# Nanobody mutations against ribosome maturation factor RimM

The target was ribosome maturation factor RimM from a Clostridiales bacterium.

Target sequence: MEETLVIGVVAKPQGVRGELKITPYTDDLKRFTKLKSVIIDGKTYSVAGAKALSGFAVISLSGVTDRNAAETFRGKLLRVERKDGAPLKENEFYIADVIGCSLFTESGEKVGVITDVTQAKTDVFTVKTVSGKIMRFPFLKDLLVNADVANFSITVKEKRLKEVGCYED

Starting nanobody, numbered sequentially along the chain: QVQLQESGGGLVQAGGSLRLSCAASGNISGVPMYGWYRQAPGKEREFVAGIARDRTYYADSVKGRFTISRDNAKNTVYLQMNSLKPEDTAVYYCAAESRRDIEFYWGQGTQVTVSS

Predicted complex (target, then binder):
Amino acid sequence: MEETLVIGVVAKPQGVRGELKITPYTDDLKRFTKLKSVIIDGKTYSVAGAKALSGFAVISLSGVTDRNAAETFRGKLLRVERKDGAPLKENEFYIADVIGCSLFTESGEKVGVITDVTQAKTDVFTVKTVSGKIMRFPFLKDLLVNADVANFSITVKEKRLKEVGCYED
Amino acid sequence: QVQLQESGGGLVQAGGSLRLSCAASGNISGVPMYGWYRQAPGKEREFVAGIARDRTYYADSVKGRFTISRDNAKNTVYLQMNSLKPEDTAVYYCAAESRRDIEFYWGQGTQVTVSS
Repeated sequence: MEETLVIGVVAKPQGVRGELKITPYTDDLKRFTKLKSVIIDGKTYSVAGAKALSGFAVISLSGVTDRNAAETFRGKLLRVERKDGAPLKENEFYIADVIGCSLFTESGEKVGVITDVTQAKTDVFTVKTVSGKIMRFPFLKDLLVNADVANFSITVKEKRLKEVGCYED
Repeated sequence: QVQLQESGGGLVQAGGSLRLSCAASGNISGVPMYGWYRQAPGKEREFVAGIARDRTYYADSVKGRFTISRDNAKNTVYLQMNSLKPEDTAVYYCAAESRRDIEFYWGQGTQVTVSS
């Protein structure tokens, strides 16, 4: 069981007083306004302030008060302890919980195993199929039938998967 | 690394039953799912049944006829195959799905032949 969860990545310094622009790995941007601390490169930082904006968050960390200090965080992942993660909405899951999950269709057919997630506006899941092929699909909200991460399984609508999935080669 | 060894395949008449076994060894701690797959000549390997911590999964073509189970004390996964049809003829593979390695580990396969 992982001790920490990734909740976003530092995109860049924001402004001149040490704020950080965060690309979130969750749709619920308000979670950033409730954070008291974050873990970056294994070190815990107190969150001095946070704002949720359209499509991103801006946070300030105690002790990070100018742009040069903020620049050292560019590209680094923000983590929280799993116990400190915000409650998930129904069928919501953390990125760390989806890699390694089996992908099924609603008819019970197994597509493969999720091997990677490329984070973007719409996350792209990479699947190694049962036949050994590589397939990718954007994880659209209307695809999901069920997420059962305790049993390492995600079920999606077969028709939608065929519409949006793309095989390599 | 996970090692898997299947047994129990053979020749059986339509309507008959077989029980496949898959003994797992190696670094099997935390394997989230074991499964049975099959490959008929000229076809792609397909999923048959899977067993996770709390749940089992079946392809539609085998629901009601096949049962997957496991014995954690023996680190062995079973596939009970009842009401066999000629269409079930294939090489049956056991697989372990490693979340840590993001990889399928496969057994050598065992032949099941269902004659009419």

All structures and rankings here were computed predictions of binding, and none was measured.

## P32→R

The first mutation replaced P32 in the binder's CDR1, which had no assignable contacts because the starting design could not be placed reliably. The variant ranked higher and became the parent. It adopted a defined position, with R32 against target G100 and F152. Arginine's long side chain may have reached surface that proline could not, or removing proline may have freed the loop.

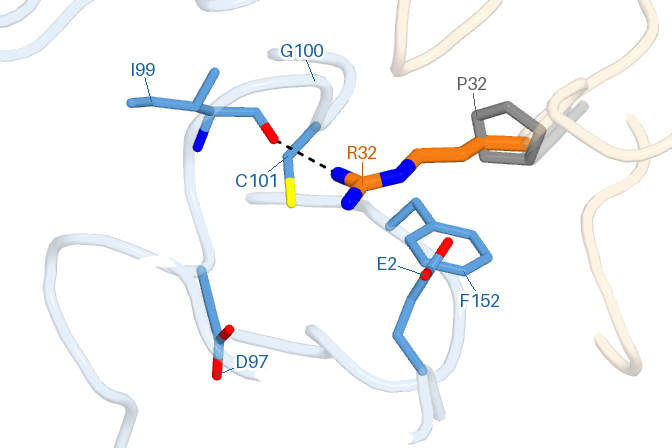
P32→R near target I99, G100 and F152, with the old side chain gray, the new one orange and target residues blue. Throughout, dashed lines are the polar contacts of just the one model drawn; a bond that most other predictions lack is treated as absent in the text.

## Y57→N

In CDR2, binder Y57 lay against target F104 and S153 and hydrogen-bonded to the serine. Asparagine ranked far lower, and the parent was kept. The variant had no dependable binding mode, suggesting that this small amide could not replace the support tyrosine gave the loop.

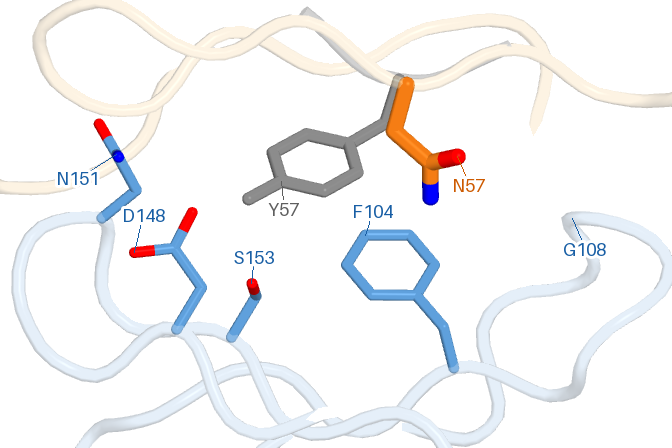
Y57→N beside target F104, N151 and S153.

## R32→Q, A52→P and E103→D

Binder R32 touched target G100 and F152, A52 in CDR2 met target N151, and E103 in CDR3 formed a salt bridge with target K128. Changing all three produced a far lower ranking, and the mutations were discarded. The model could no longer place the nanobody with confidence. Lost charge, a constrained backbone and a shorter acid were all possible causes.

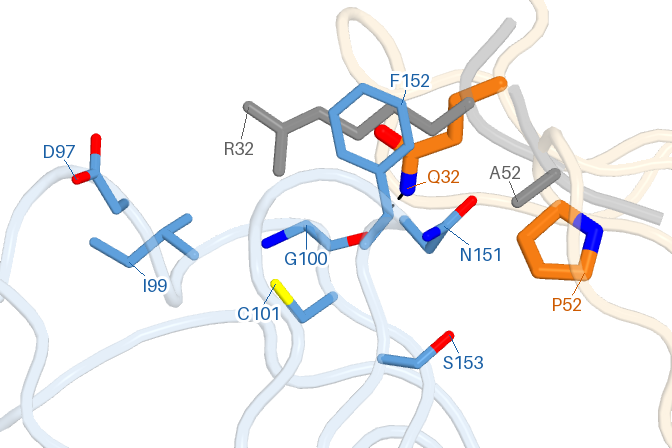
R32→Q and A52→P near target G100, N151 and F152.

## R32→W, R99→Y and I102→V

Alongside R32, which met target G100 and F152, this variant changed two CDR3 residues. Binder R99 paired with target E2 while lying near the like-charged R79, and binder I102 rested against target T115. The combination ranked far below the parent and was dropped. No reliable complex emerged, perhaps because rigid rings suited this surface less than flexible arginines, although valine's shorter reach could also have mattered.

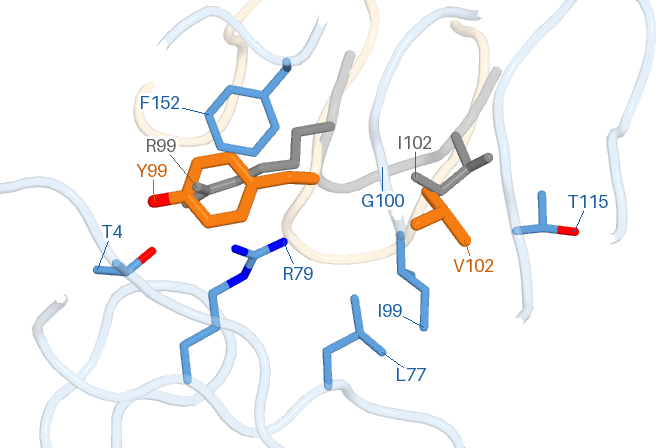
I102→V and R99→Y near target R79, I99, T115 and F152.

## S98→D, R100→S and I102→L

Within CDR3, neither S98 nor R100 held a persistent contact with RimM, whereas I102 touched target T115. This variant ranked higher, and all three mutations were carried forward. D98 and S100 likewise made no lasting contact, but L102 reached target I99 as well as T115. Binder R99 gained a hydrogen bond to the backbone of target D97 and contact with target G100 and F152. The loop probably sat more snugly, though no single mutation could be credited.

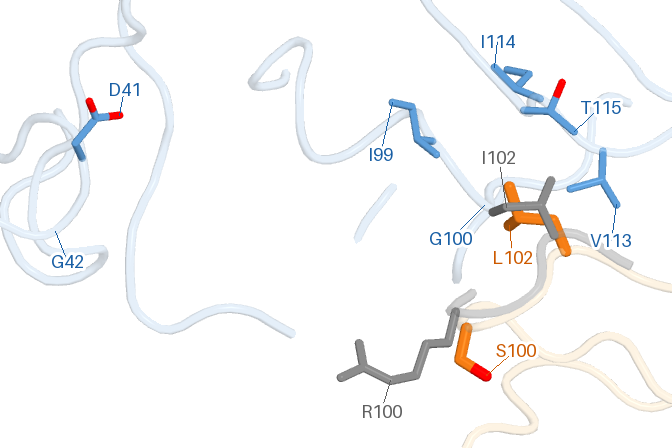
I102→L and R100→S near target D41, I99 and T115.

## D54→Y

Binder D54, in CDR2, made a backbone hydrogen bond with target N151. With tyrosine there the design ranked lower, so aspartate stayed. Y54 kept the bond and added contact with N151, and binder R32 engaged target G100. However, binder R99 lost its hold on target D97 and G100, and binder F104 left target K110. The bulky ring may have shifted the nanobody at the expense of CDR3.

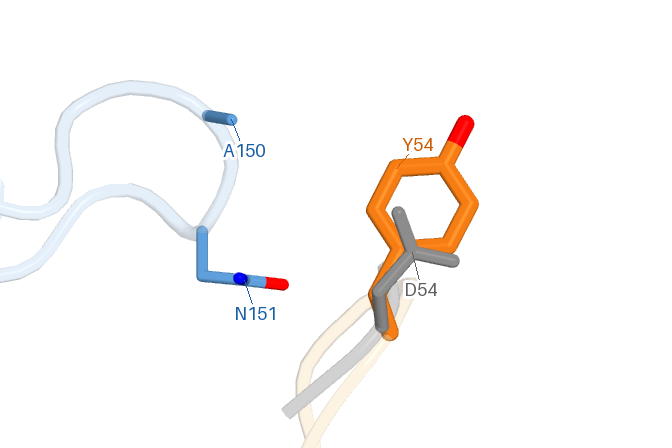
D54→Y beside target A150 and N151.

## A59→Q, E97→A and E103→Q

Binder A59, in CDR2, only grazed target S107 and G108. In CDR3, E97 hydrogen-bonded to target S102 and formed a salt bridge with target K110, while E103 paired with target K128. The triple variant ranked far lower and was set aside. Its placement was uncertain. Removing the acidic partners of both lysines was a plausible cause, but the effect of Q59 could not be separated.

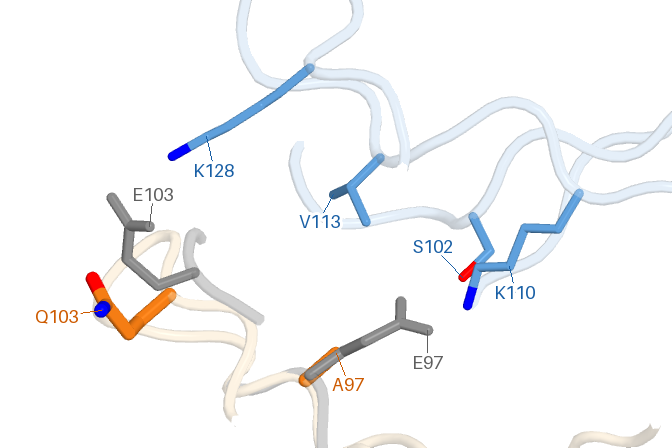
E97→A and E103→Q near target S102, K110 and K128.

## A59→N

Binder A59, with its faint contact to target S107 and G108, was next changed alone. Asparagine ranked higher and entered the parent. N59 also brushed target E109, and binder R32 gained contact with target G100 and a hydrogen bond to its backbone, while binder R99 drew away from G100 and F152. A small amide may have suited this polar loop, but such light contacts did not clearly explain the gain.

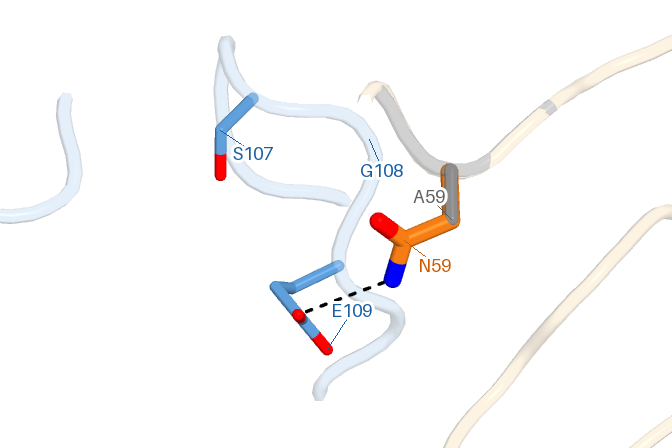
A59→N beside target S107, G108 and E109.

## Y57→A

In this parent, binder Y57 lay against target F104 and S153, with hydrogen bonds to S153 and the backbone of N151. Truncation to alanine ranked far lower and was not retained. As with asparagine, no credible arrangement was found, consistent with the loop needing support that a methyl group could not provide.

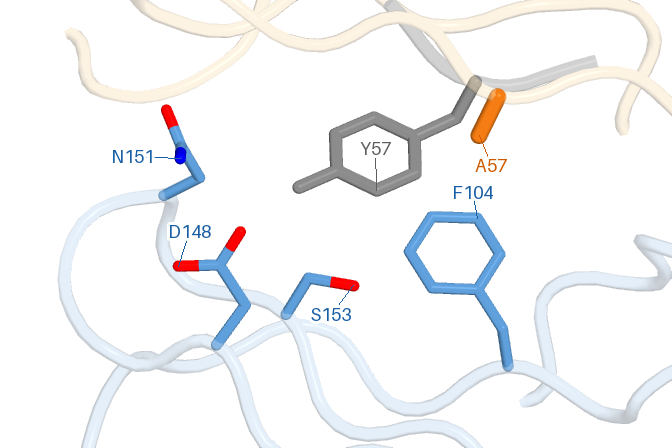
Y57→A near target F104, N151 and S153.

## M33→I

Binder M33, in CDR1, rested against target F104. The isoleucine variant ranked lower, leaving the parent unchanged. I33 touched target F152 instead. Exchanging one aromatic partner for another was apparently unfavorable here, perhaps because the shorter, branched side chain left F104 less covered.

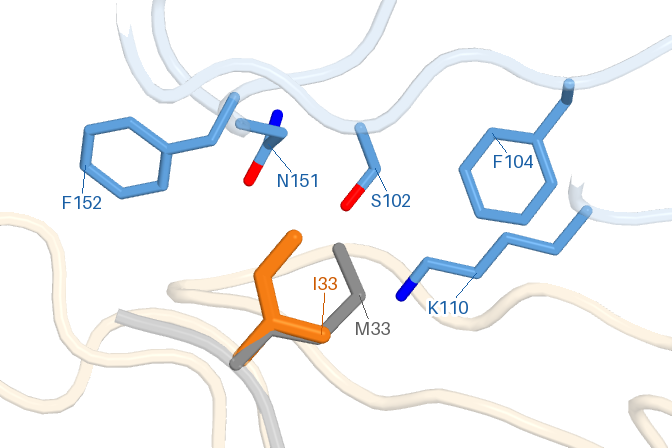
M33→I near target F104 and F152.

## E103→D

Binder E103, the salt-bridge partner of target K128, was shortened on its own. The ranking was essentially unchanged, and glutamate was kept. D103 preserved the bridge and lay against the lysine, with small rearrangements around binder R32, M33 and E97. Either acid seemed adequate, which pointed toward R32→Q or A52→P in the earlier combination, although that had a different parent.

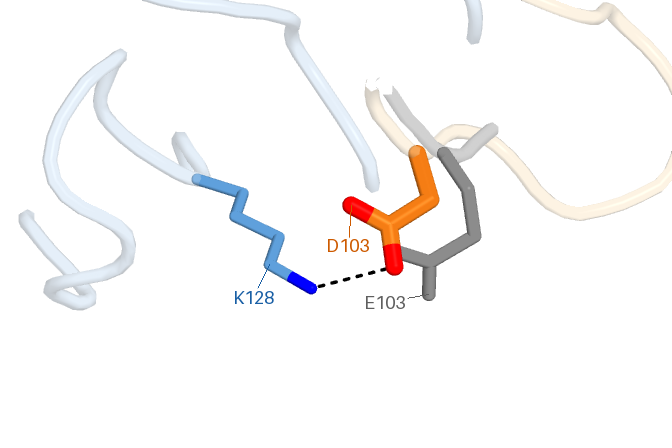
E103→D beside target K128.

## M33→I, D54→N and Y57→T

Binder M33 contacted target F104, and D54 now only skimmed target N151. Binder Y57 still met target F104 and S153 and hydrogen-bonded to S153 and the N151 backbone. Together the three mutations ranked higher, giving a new parent.

I33 moved to target F152, N54 formed a backbone hydrogen bond with N151, and T57 kept only the F104 contact. Binder R55 took over both the contact and the hydrogen bond with S153. Binder R99 bonded to the target G100 backbone as R32 let go, and binder E97 lost its bond to target S102. Since I33 alone had ranked lower, its effect probably depended on its neighbors. Threonine may have left room for R55 while still covering F104.

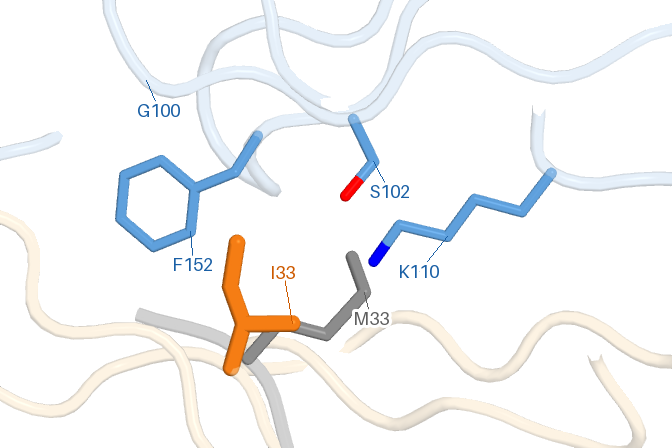
M33→I near target G100, S102 and F152.

## T57→R

Binder T57 touched only target F104. Arginine ranked below it and was not adopted. R57 kept that contact and hydrogen-bonded to target S153 and T155, but binder R55 lost S153 and binder N54 lost its bond to target N151. The long side chain appeared to compete with its own neighbors, so its new bonds brought no net benefit.

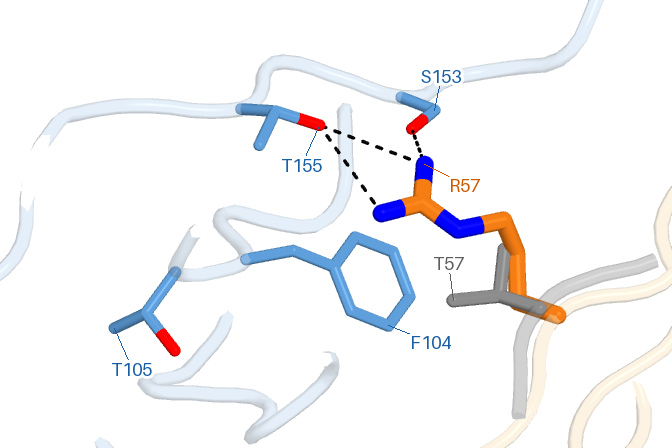
T57→R near target F104, S153 and T155.

## N27→S, T57→Y and E97→D

Binder N27, in CDR1, had no regular contact with RimM, T57 lay against target F104, and E97 paired with target K110. This combination ranked far lower, and the parent stood. S27 remained unengaged, Y57 recovered its former contacts, and D97 kept the salt bridge while bonding to target S102. Binder A52 met target N151, but binder R53 lost target F152 and R55 lost target S153. Tyrosine may have displaced R55, although the contacts did not fully account for so large a drop.

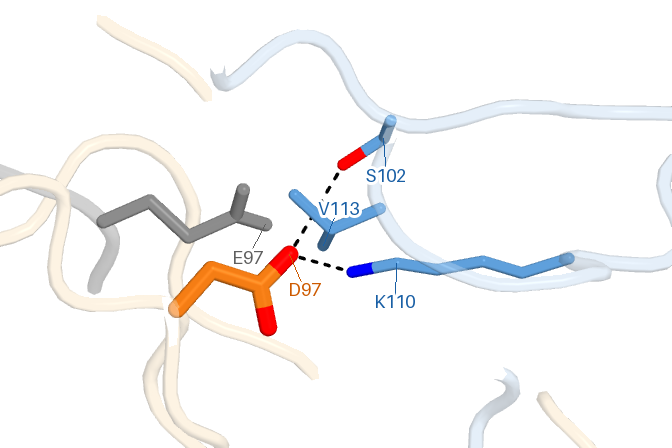
E97→D near target S102, K110 and V113.

## Y58→H

Binder Y58, in CDR2, lightly brushed target S107 and G108. Histidine ranked about level with it, and tyrosine was retained. H58 made the same marginal contacts, while binder R99 lost contact with target G100. This peripheral position probably contributed little with either ring.

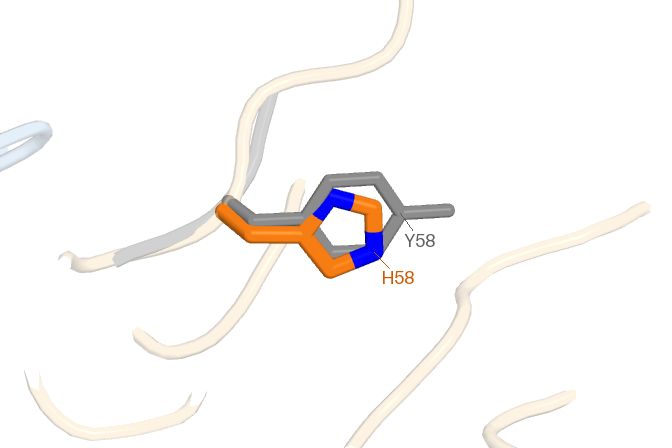
Y58→H, with no target residue close enough to be drawn.

## What the predictions favor on RimM

The best design overall carried P32→R, M33→I, D54→N, Y57→T, A59→N, S98→D, R100→S and I102→L. It ranked far higher than the start and had a confidently predicted interface.

Final sequence: QVQLQESGGGLVQAGGSLRLSCAASGNISGVRIYGWYRQAPGKEREFVAGIARNRTTYNDSVKGRFTISRDNAKNTVYLQMNSLKPEDTAVYYCAAEDRSDLEFYWGQGTQVTVSS

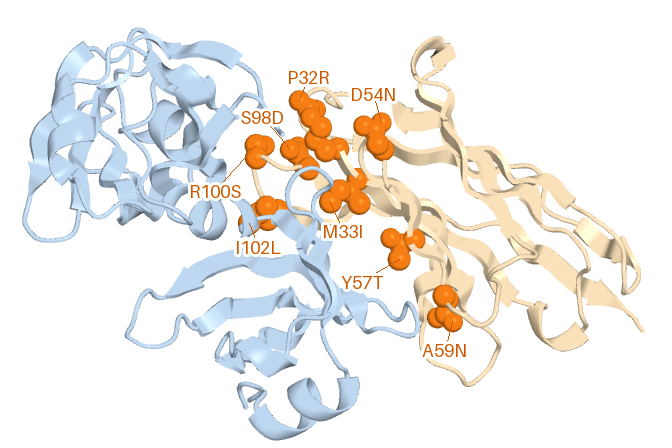
The final complex, with the target pale blue, the binder pale orange and side chains that differ from the start as orange spheres.

The predictions favored covering two target phenylalanines. Target F152 was met by binder I33 and the long side chains of R32, R53 and R99, and target F104 by binder T57 and framework F47. In CDR2, compact N54 and T57 accompanied an R55 that reached target S153 and formed a salt bridge with target D148. Asparagine was preferred to alanine at binder position 59, where it ultimately hydrogen-bonded to target E109.

In CDR3, the models favored acids at 97 and 103 facing target K110 and K128, with either acid serving at 103. Leucine at 102 lay against target L77 and T115, and binder S100 made a backbone hydrogen bond with L77. Framework Y37, D60 and W106 added contacts with target K110, S107 and V130, respectively, but were never varied.

The rankings argued against tyrosine at binder position 54, against asparagine or alanine at 57 while tyrosine anchored the loop, and against long side chains there once R55 held target S153. Combinations that removed R32 or neutralized both CDR3 acids also ranked far lower. Throughout, an added contact was no guarantee of better predicted binding, particularly when a neighboring residue lost its own.